Nanobody design against an SDR family oxidoreductase

The target is an SDR family NAD(P)-dependent oxidoreductase from Gammaproteobacteria, and the sequence used may represent a single domain. Its site combines helices and a strand, with acidic side chains beside a hydrophobic patch.

Target sequence: MILFGKKDQPSRNAYAVVTGAGSGIGRSFAVELAKRGGSVVCADINLEAAEETVTLLEQQGAKAFAMRCDVGDAEQVNHLAETAEILFGHPVTLVINNA

Starting nanobody (VHH): EVQLVESGGGLVQAGDSLRLSCTASGRTSGVGSMAWFRQAPGKEREFVSVIRLSTGSTDYADSVRGRFSISADSAKNTVYLQMNSLKPEDTAVYYCAVFPFAGRYARYYAHLAAHWGQGTQVTVSS

Predicted starting complex, target first:
């Protein structure tokens, strides 16, 4: 599962998608991932809330994006994943399904 | 679908002002930011300005900073581009775009625009 060494924590330098990132535990995950050098797409059904989280991440110097996503809608979830890969220029390496 | 309607283009003299508008209609709930791009004859489409709809935060290409101003009326799903002190090199077709994401890097991701308008011509004569 996790390999030890410089790459023994998947949360370090992650290319991460966090759902439910607009508040609560999801926001906390996004902030921590940014502290660990990650790039983060913050997804929430409430886009304004996701933008608030992105503002926090940007204040830390992180590369971050907000997207509206209803996790009950498979097409929106697929769109989120496809968009994140392009925004990162790298495959997604971590998904936090918090919504 | 989202549909974008631009307006406000025209022929003006150097030093004049123009105000472009772009109204988004249809399924706009997923729009994170709106932007203006432009394409001069024989050149590639280039970024002009972007506004993040939730925060009102803006960014501009260096070539227009201080002369152009982007604003939004989120109740009308409309963005405006106020273009002051126009120069012949501002001559281009101006395109409105909508993006499903918001973030300071939107300027680098024209290929991720969900929809483009048909464009409005701005011609600045010397």
């Amino acid at each position: 599962m996790i390999l030890f060494g410089k790459k023994d924590q998947p949360s370090r330098n992650a290319y991460a998608v966090v759902t439910g990132a607009g508040s609560g535990i999801g926001r906390s995950f996004a902030v921590e991932l940014a502290k660990r050098g990650g790039s983060v797409v913050c997804a929430d059904i409430n886009l304004e809330a996701a933008e608030e989280t992105v503002t926090l991440l940007e204040q830390q110097g992180a590369k971050a994006f907000a997207m509206r996503c209803d996790v009950g809608d498979a097409e929106q979830v697929n769109h989120l994943a496809e968009t994140a890969e392009i925004l990162f220029g790298h495959p997604v390496t971590l998904v936090i399904n918090n919504a | 679908e989202v549909q974008l309607v631009e307006s406000g283009g025209g022929l003006v003299q150097a030093g004049d002002s123009l105000r472009l508008s772009c109204t988004a209609s249809g399924r706009t709930s997923g729009v994170g930011s709106m932007a203006w791009f432009r394409q001069a004859p024989g050149k590639e489409r280039e970024f002009v300005s972007v506004i993040r709809l939730s925060t009102g935060s803006t960014d501009y290409a260096d070539s227009v900073r201080g002369r152009f101003s982007i604003s939004a009326d989120s109740a009308k799903n409309t963005v405006y581009l106020q273009m002051n002190s126009l120069k012949p090199e501002d001559t281009a077709v101006y395109y409105c775009a909508v993006f499903p994401f918001a973030g300071r890097y939107a300027r680098y991701y024209a290929h991720l625009a969900a929809h483009w308008g048909q464009g409005t011509q701005v011609t600045v004569s010397s």

Numbering is sequential along each chain and follows no antibody scheme. All structures here are modeled, so every effect on binding is a prediction, not a measurement.

At the start, the binder's CDR2 faces target Glu48, Glu51 and Glu58. Its CDR3 lies along the target strand around Ala66 and covers hydrophobic Phe65, Met67, Ile86 and Leu87. Each mutant is compared with the parent sequence, meaning the best design up to that point.

1. R52V puts valine in place of a CDR2 arginine that forms salt bridges with target Glu51 and Glu58. The change is predicted to weaken binding greatly, and the parent sequence stays. No reliable pose emerges. A short, uncharged side chain cannot pair with the glutamates, which probably costs the loop its anchor on the acidic helix.

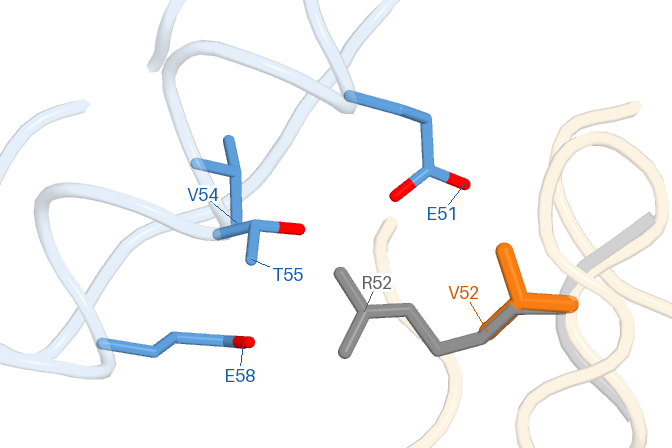
R52V laid onto the parent's pose, with the old side chain gray, the new one orange, and target Glu51, Val54, Thr55 and Glu58 blue. In every panel, a dashed line is a polar contact in that particular model; the text counts only contacts that most of the models share.

2. Y109M and L112S alter CDR3 together. Tyr109 rests on target Phe65 and Leu87 and hydrogen-bonds to Lys63 and the Leu87 backbone, while binder Leu112 sits against target Ile86 and Leu87. Predicted binding is much weaker, and neither change is kept. The mutant cannot be placed with confidence. Methionine lacks the ring and hydroxyl, and serine offers little hydrophobic surface, so either could be responsible.

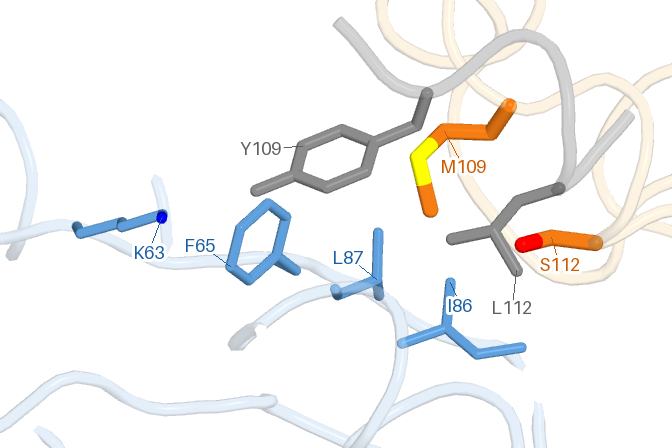
Y109M and L112S with target Lys63, Phe65, Ile86 and Leu87.

3. R104L replaces a CDR3 arginine that lies against target Glu58 and hydrogen-bonds to it through its own backbone. This is computed to be unfavorable and is dropped. The resulting pose is uncertain. Leucine could still offer the backbone bond, so the loss may reflect removing a positive charge beside the glutamate.

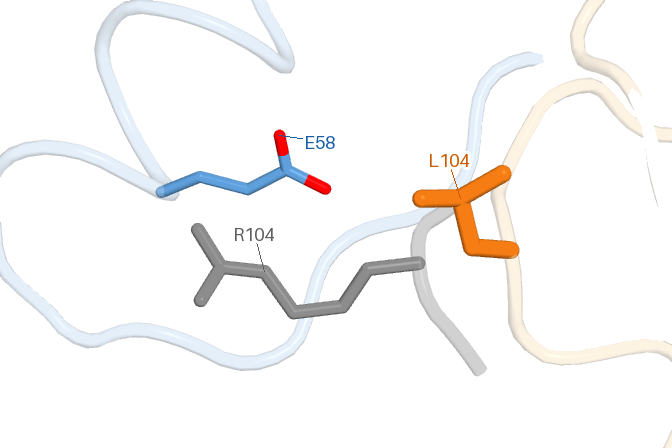
R104L beside target Glu58.

4. R52N substitutes a short, neutral amide for the arginine that bridges target Glu51 and Glu58. It is predicted to impair binding, so Arg52 stays. Asn52 hydrogen-bonds to target Glu51, and the nanobody shifts. Binder Arg27 gains a salt bridge to target Asp73, binder Ser29 a hydrogen bond to target Gln76, and binder Pro100 a backbone pairing with target Arg68. Meanwhile, binder Ser54 and Phe101 leave target Glu51 and Leu87 respectively, and binder Ala102 loses its backbone bond to target Ala66. The new contacts apparently do not make up for the original arrangement.

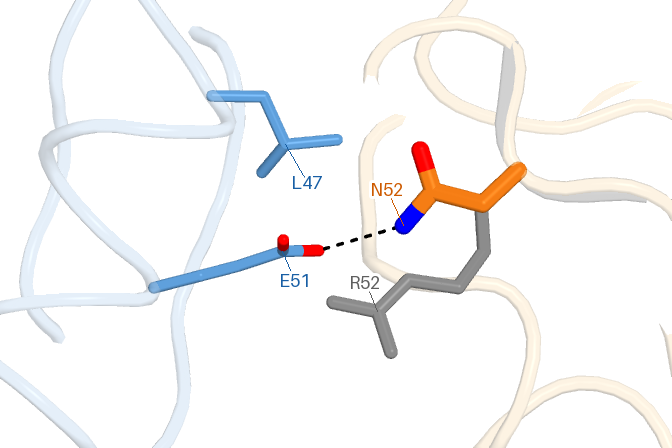
R52N near target Leu47 and Glu51, with the old binder laid onto the new pose.

5. R52K keeps a positive charge at the position paired with target Glu51 and Glu58, while F101Y adds a hydroxyl to the CDR3 ring nestled against target Phe65, Met67 and Leu87. Together they are predicted to weaken binding sharply, and both are discarded. There is no dependable pose to inspect. Lysine may not span the glutamates as arginine does, and the hydroxyl may suit hydrophobic surroundings poorly, but this mutant cannot separate the effects.

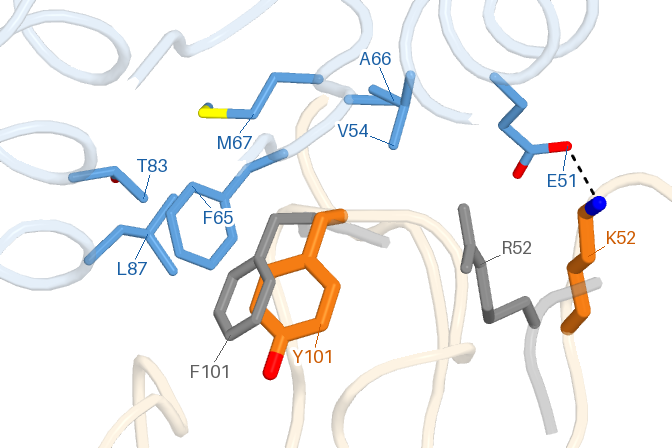
R52K and F101Y with target residues including Glu51, Phe65, Met67 and Leu87.

6. G103L adds a side chain where a CDR3 glycine only grazes target Glu58, Ala64 and Phe65. The change is computed to be highly unfavorable, and glycine stays. The model settles on no clear pose. There may be no room for leucine between helix and strand, or the loop may need glycine's backbone freedom.

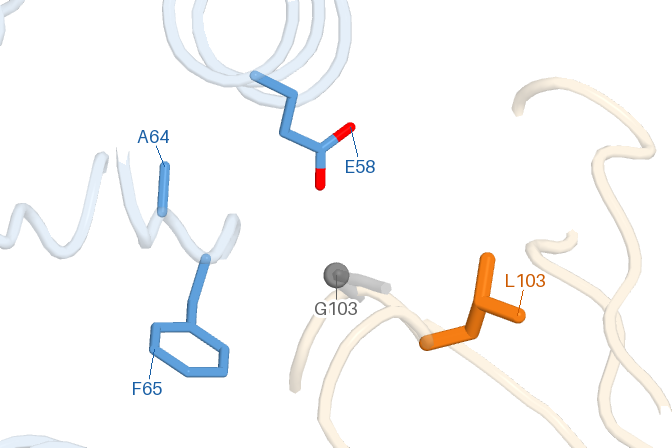
G103L laid onto the parent's pose near target Glu58, Ala64 and Phe65.

7. G103I and R104W replace that same glycine and the neighboring arginine that contacts target Glu58. Predicted binding is far weaker, leaving the parent sequence in place. The binding geometry is unresolved. Each position has already resisted a hydrophobic replacement on its own, so crowding and lost charge could both contribute.

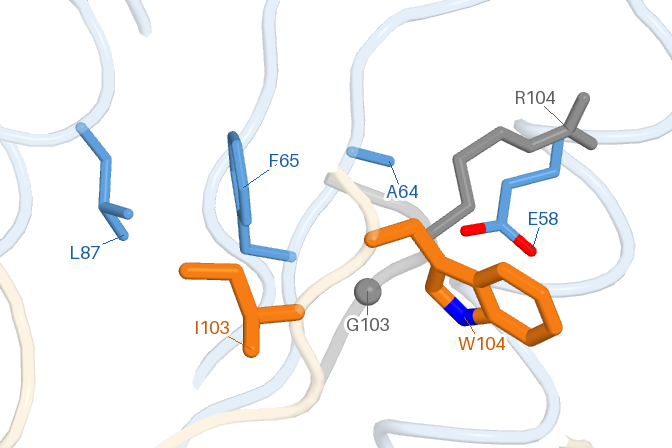
G103I and R104W laid onto the parent's pose near target Glu58, Ala64, Phe65 and Leu87.

8. G32L enlarges a CDR1 glycine that makes glancing contact with target Leu47 and Glu51. It is predicted to impair binding and is not retained. No trustworthy pose results. Although target Leu47 offers a hydrophobic partner, a leucine is probably too large for the space beside it.

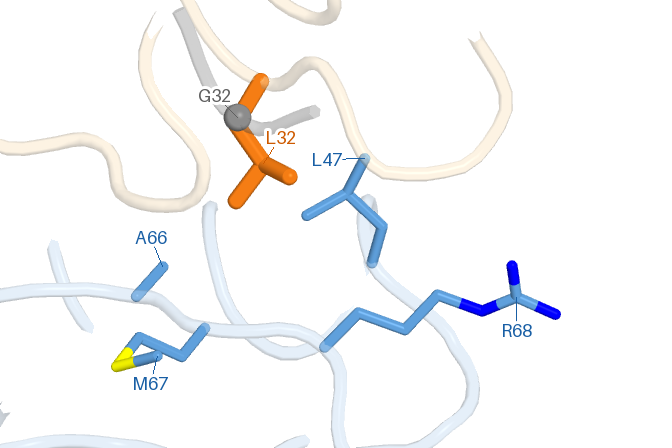
G32L with target Leu47, Ala66, Met67 and Arg68.

9. A102F changes the CDR3 alanine that touches target Glu51 and forms a backbone-to-backbone hydrogen bond with target Ala66. Predicted binding is much weaker, so alanine remains. The mutant's placement is uncertain. Backbone pairing requires a close approach, and a phenyl ring plausibly holds the loop away from the strand.

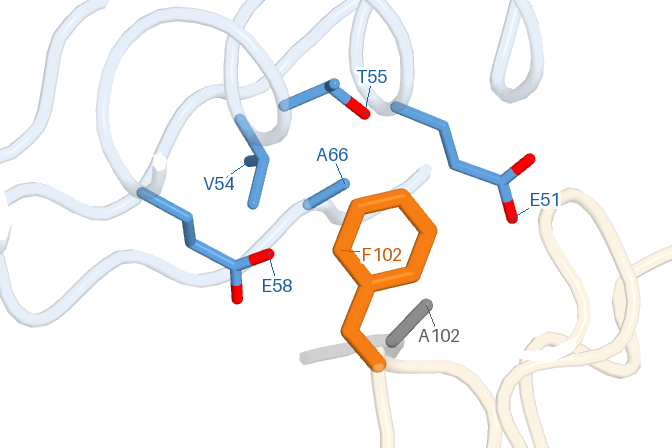
A102F with target Glu51, Val54, Thr55, Glu58 and Ala66.

10. R104L and Y109L put leucines in place of the arginine beside target Glu58 and the tyrosine that engages target Lys63, Phe65 and Leu87. The pair is computed to be strongly unfavorable and is set aside. It yields no credible pose. R104L alone has a milder effect, which suggests that losing the tyrosine's ring and hydrogen bonds adds a cost.

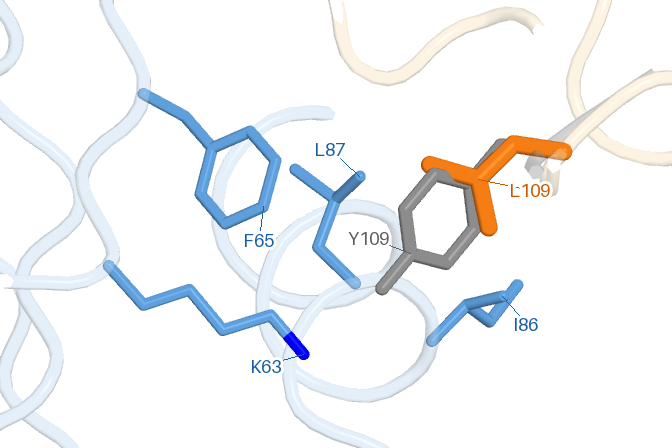
Y109L laid onto the parent's pose near target Lys63, Phe65, Ile86 and Leu87.

11. A102W places tryptophan at the position that touches target Glu51 and pairs with the target's Ala66 backbone. This is predicted to impair binding severely, and the parent sequence stands. New contacts cannot be assigned reliably. As with phenylalanine, the likely problem is too much bulk where the backbones meet.

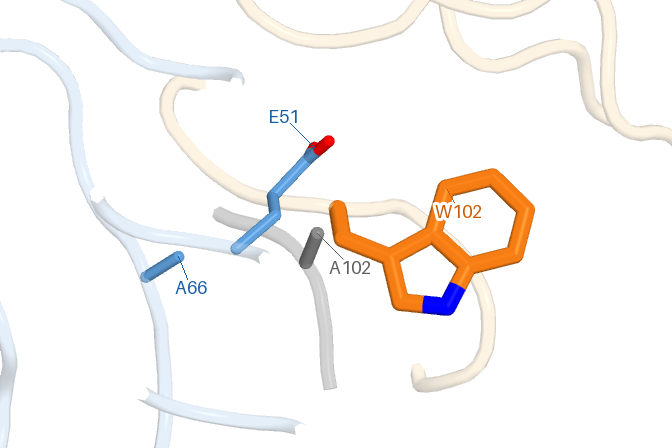
A102W with target Glu51 and Ala66.

12. R52K, at the salt bridges to target Glu51 and Glu58, now accompanies H111R, which replaces a CDR3 histidine resting on target Ile86. The combination is predicted to weaken binding and is not carried forward. Its pose is in doubt. Every mutant so far that lacks Arg52 fares worse, hinting that arginine's shape matters as well as its charge, though the new charge near target Ile86 could also be responsible.

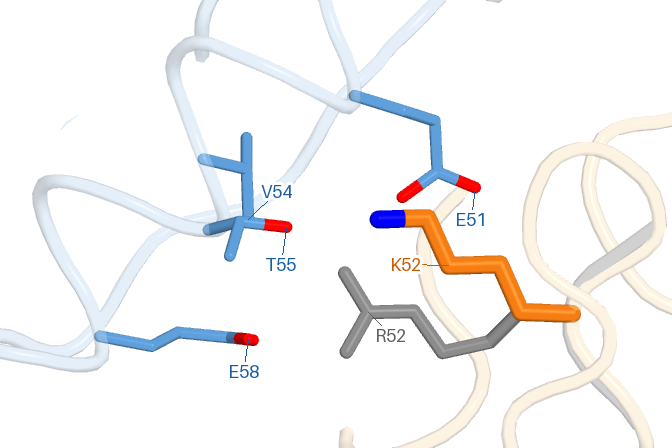
R52K laid onto the parent's pose near target Glu51, Val54, Thr55 and Glu58.

13. G32A adds a methyl group to the CDR1 glycine that skims target Leu47 and Glu51. Predicted binding is much stronger, and this mutant becomes the parent sequence. Ala32 fits against target Leu47. Elsewhere, binder Phe101 gains contact with target Thr83, while binder Ala102 loses its packing against target Glu51. The methyl probably fills a gap too small for leucine, and it may also steady the loop.

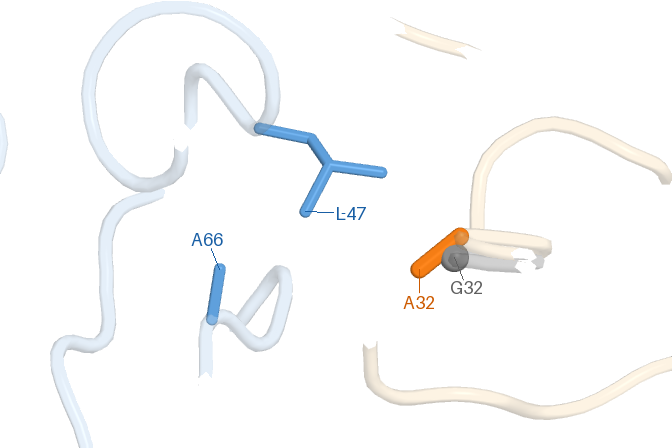
G32A with target Leu47 and Ala66.

14. G30S changes another CDR1 glycine, one at the very edge of contact with target Arg68. Predicted binding is essentially unchanged, so the parent sequence keeps Gly30. Serine also only brushes that arginine and appears to add no useful interaction.

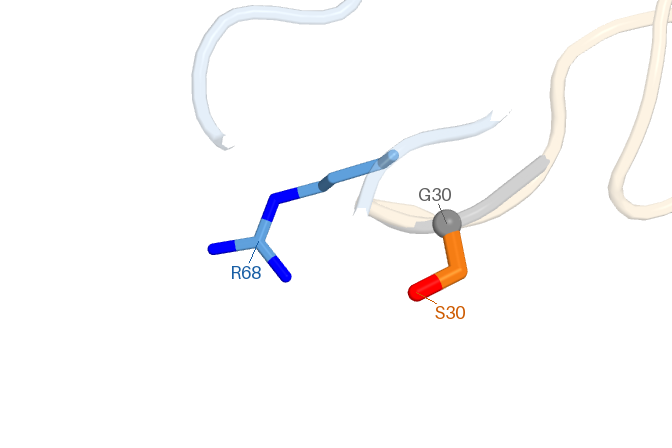
G30S beside target Arg68.

15. H111Q exchanges the histidine lying on target Ile86 for a flexible, neutral amide. The change is computed to be favorable and joins G32A in the parent sequence. Gln111 makes only marginal contact with target Ile86 in this model, so the contacts do not explain the gain.

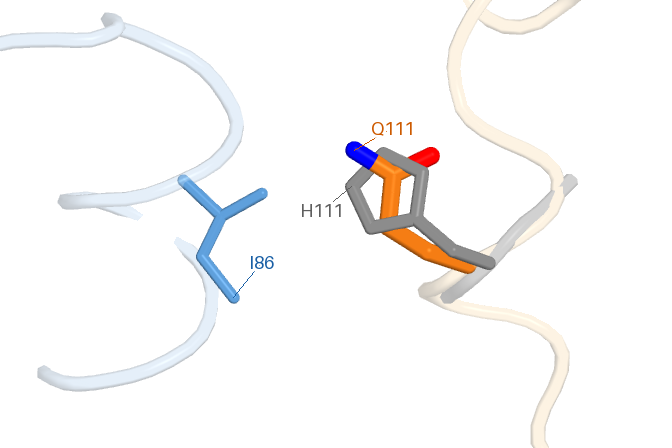
H111Q beside target Ile86.

16. S54R lengthens a CDR2 serine that sits against target Glu48 and Glu51, and A113I enlarges a CDR3 alanine with no consistent target contact. Together they are predicted to improve binding, and both are kept. Arg54 lies across target Leu47, Glu48 and Glu51 and forms a salt bridge with Glu51, which binder Arg52 gives up. Binder Ser29 gains packing on target Arg68, and binder Ala102 regains it on target Glu51. Ile113 still makes no lasting contact. Broader coverage of the helix is a plausible cause, although an indirect effect of Ile113 cannot be excluded.

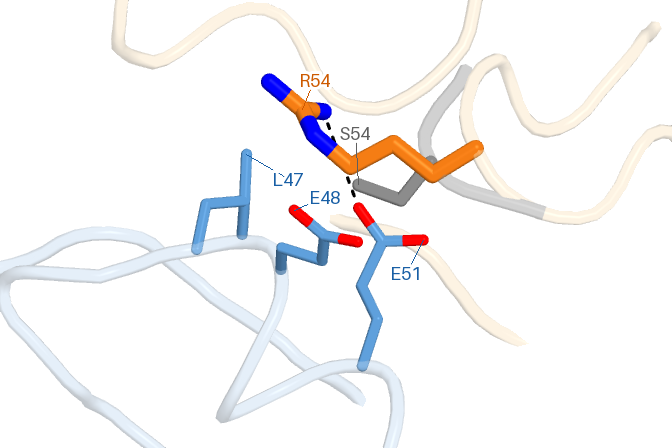
S54R with target Leu47, Glu48 and Glu51.

17. F101Y and A102S add a hydroxyl to each of two CDR3 neighbors. Phe101 contacts target Phe65, Met67 and Leu87, while Ala102 touches target Glu51 and pairs with the Ala66 backbone. The changes are predicted to weaken binding greatly, and neither is adopted. Tyr101 keeps the ring's partners, and Ser102 keeps the backbone bond while hydrogen-bonding to target Glu51. Binder Thr55 and Tyr105 gain packing on target Glu51 and Phe65 respectively, and binder Arg104 bonds to the target's Glu58 backbone. However, binder Arg54 loses its salt bridge, and binder Ser29 and Gln111 lose packing on target Arg68 and Ile86. Burying hydroxyls may cost more than the new bonds return, though neither change is tested alone.

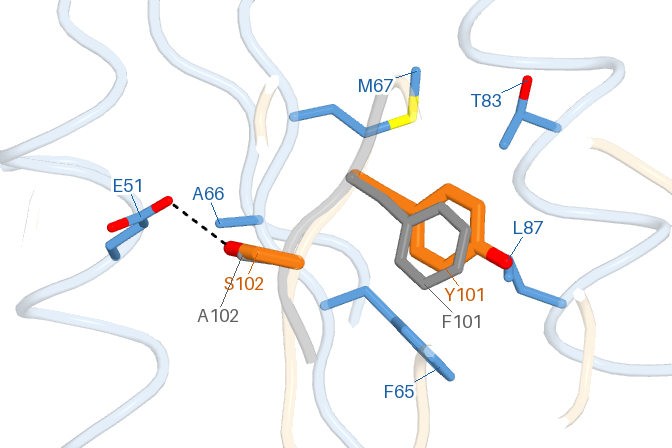
F101Y and A102S with target Glu51, Phe65, Ala66, Met67, Thr83 and Leu87.

18. R54I replaces the arginine that covers target Leu47, Glu48 and Glu51 and forms a salt bridge with the last. P100L accompanies it, replacing a CDR3 proline that rests on target His79. The pair is predicted to strengthen binding and is carried forward. Ile54 covers the same residues without a charge, and binder Arg52 recovers its salt bridge to target Glu51. Leu100 only grazes target Ala66, Met67 and His79. Isoleucine may preserve the packing while ending competition for the glutamate, but removing proline could also help by relaxing the loop.

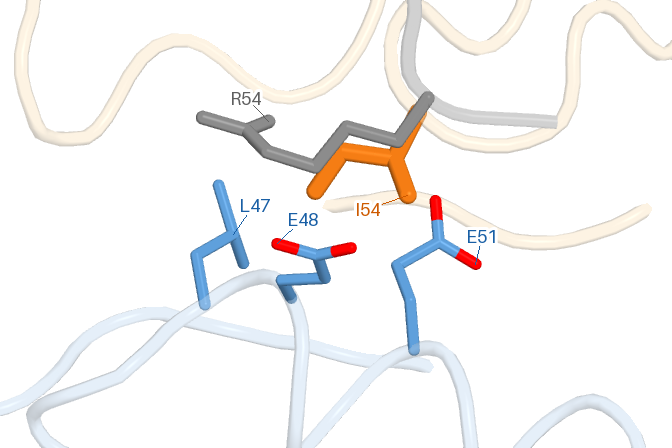
R54I with target Leu47, Glu48 and Glu51.

The best design overall carries G32A, S54I, P100L, H111Q and A113I. Its predicted binding is much stronger than that of the starting nanobody, and its interface is modeled with confidence.

Final sequence: EVQLVESGGGLVQAGDSLRLSCTASGRTSGVASMAWFRQAPGKEREFVSVIRLITGSTDYADSVRGRFSISADSAKNTVYLQMNSLKPEDTAVYYCAVFLFAGRYARYYAQLIAHWGQGTQVTVSS

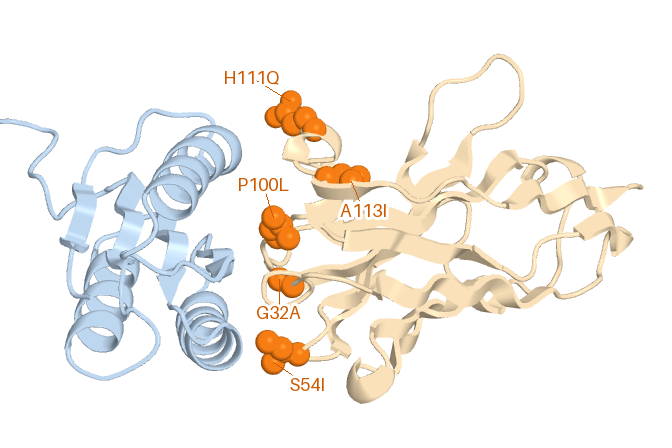
The whole final complex, with the target pale blue, the binder pale orange and the side chains that differ from the start shown as orange spheres.

On the target's acidic helix, the predictions favor an arginine at binder position 52, reaching both Glu51 and Glu58. Mutants carrying valine, asparagine or lysine there all fare worse, although lysine appears only alongside other changes. Target Leu47 suits modest hydrophobic partners. Alanine at binder position 32 gives the clearest predicted gain, whereas leucine seems too large. Isoleucine at binder position 54 also fits, but its contribution is not isolated, nor are those of Leu100 and Ile113.

Along the target strand, the models favor a hydrophobic ring followed by very small residues: binder Phe101 against target Phe65, Met67 and Leu87, then binder Ala102 and Gly103, which probably let the backbone pair with target Ala66. Binder Arg104 is preferred beside target Glu58. Near target Ile86 and Leu87, the favored binder residues are Tyr109, which both packs and hydrogen-bonds, hydrophobic Leu112 and neutral Gln111. The predictions argue against bulk at binder positions 102 and 103, against adding hydroxyls at 101 and 102 together, and against trading Arg52, Arg104 or Tyr109 for aliphatic side chains.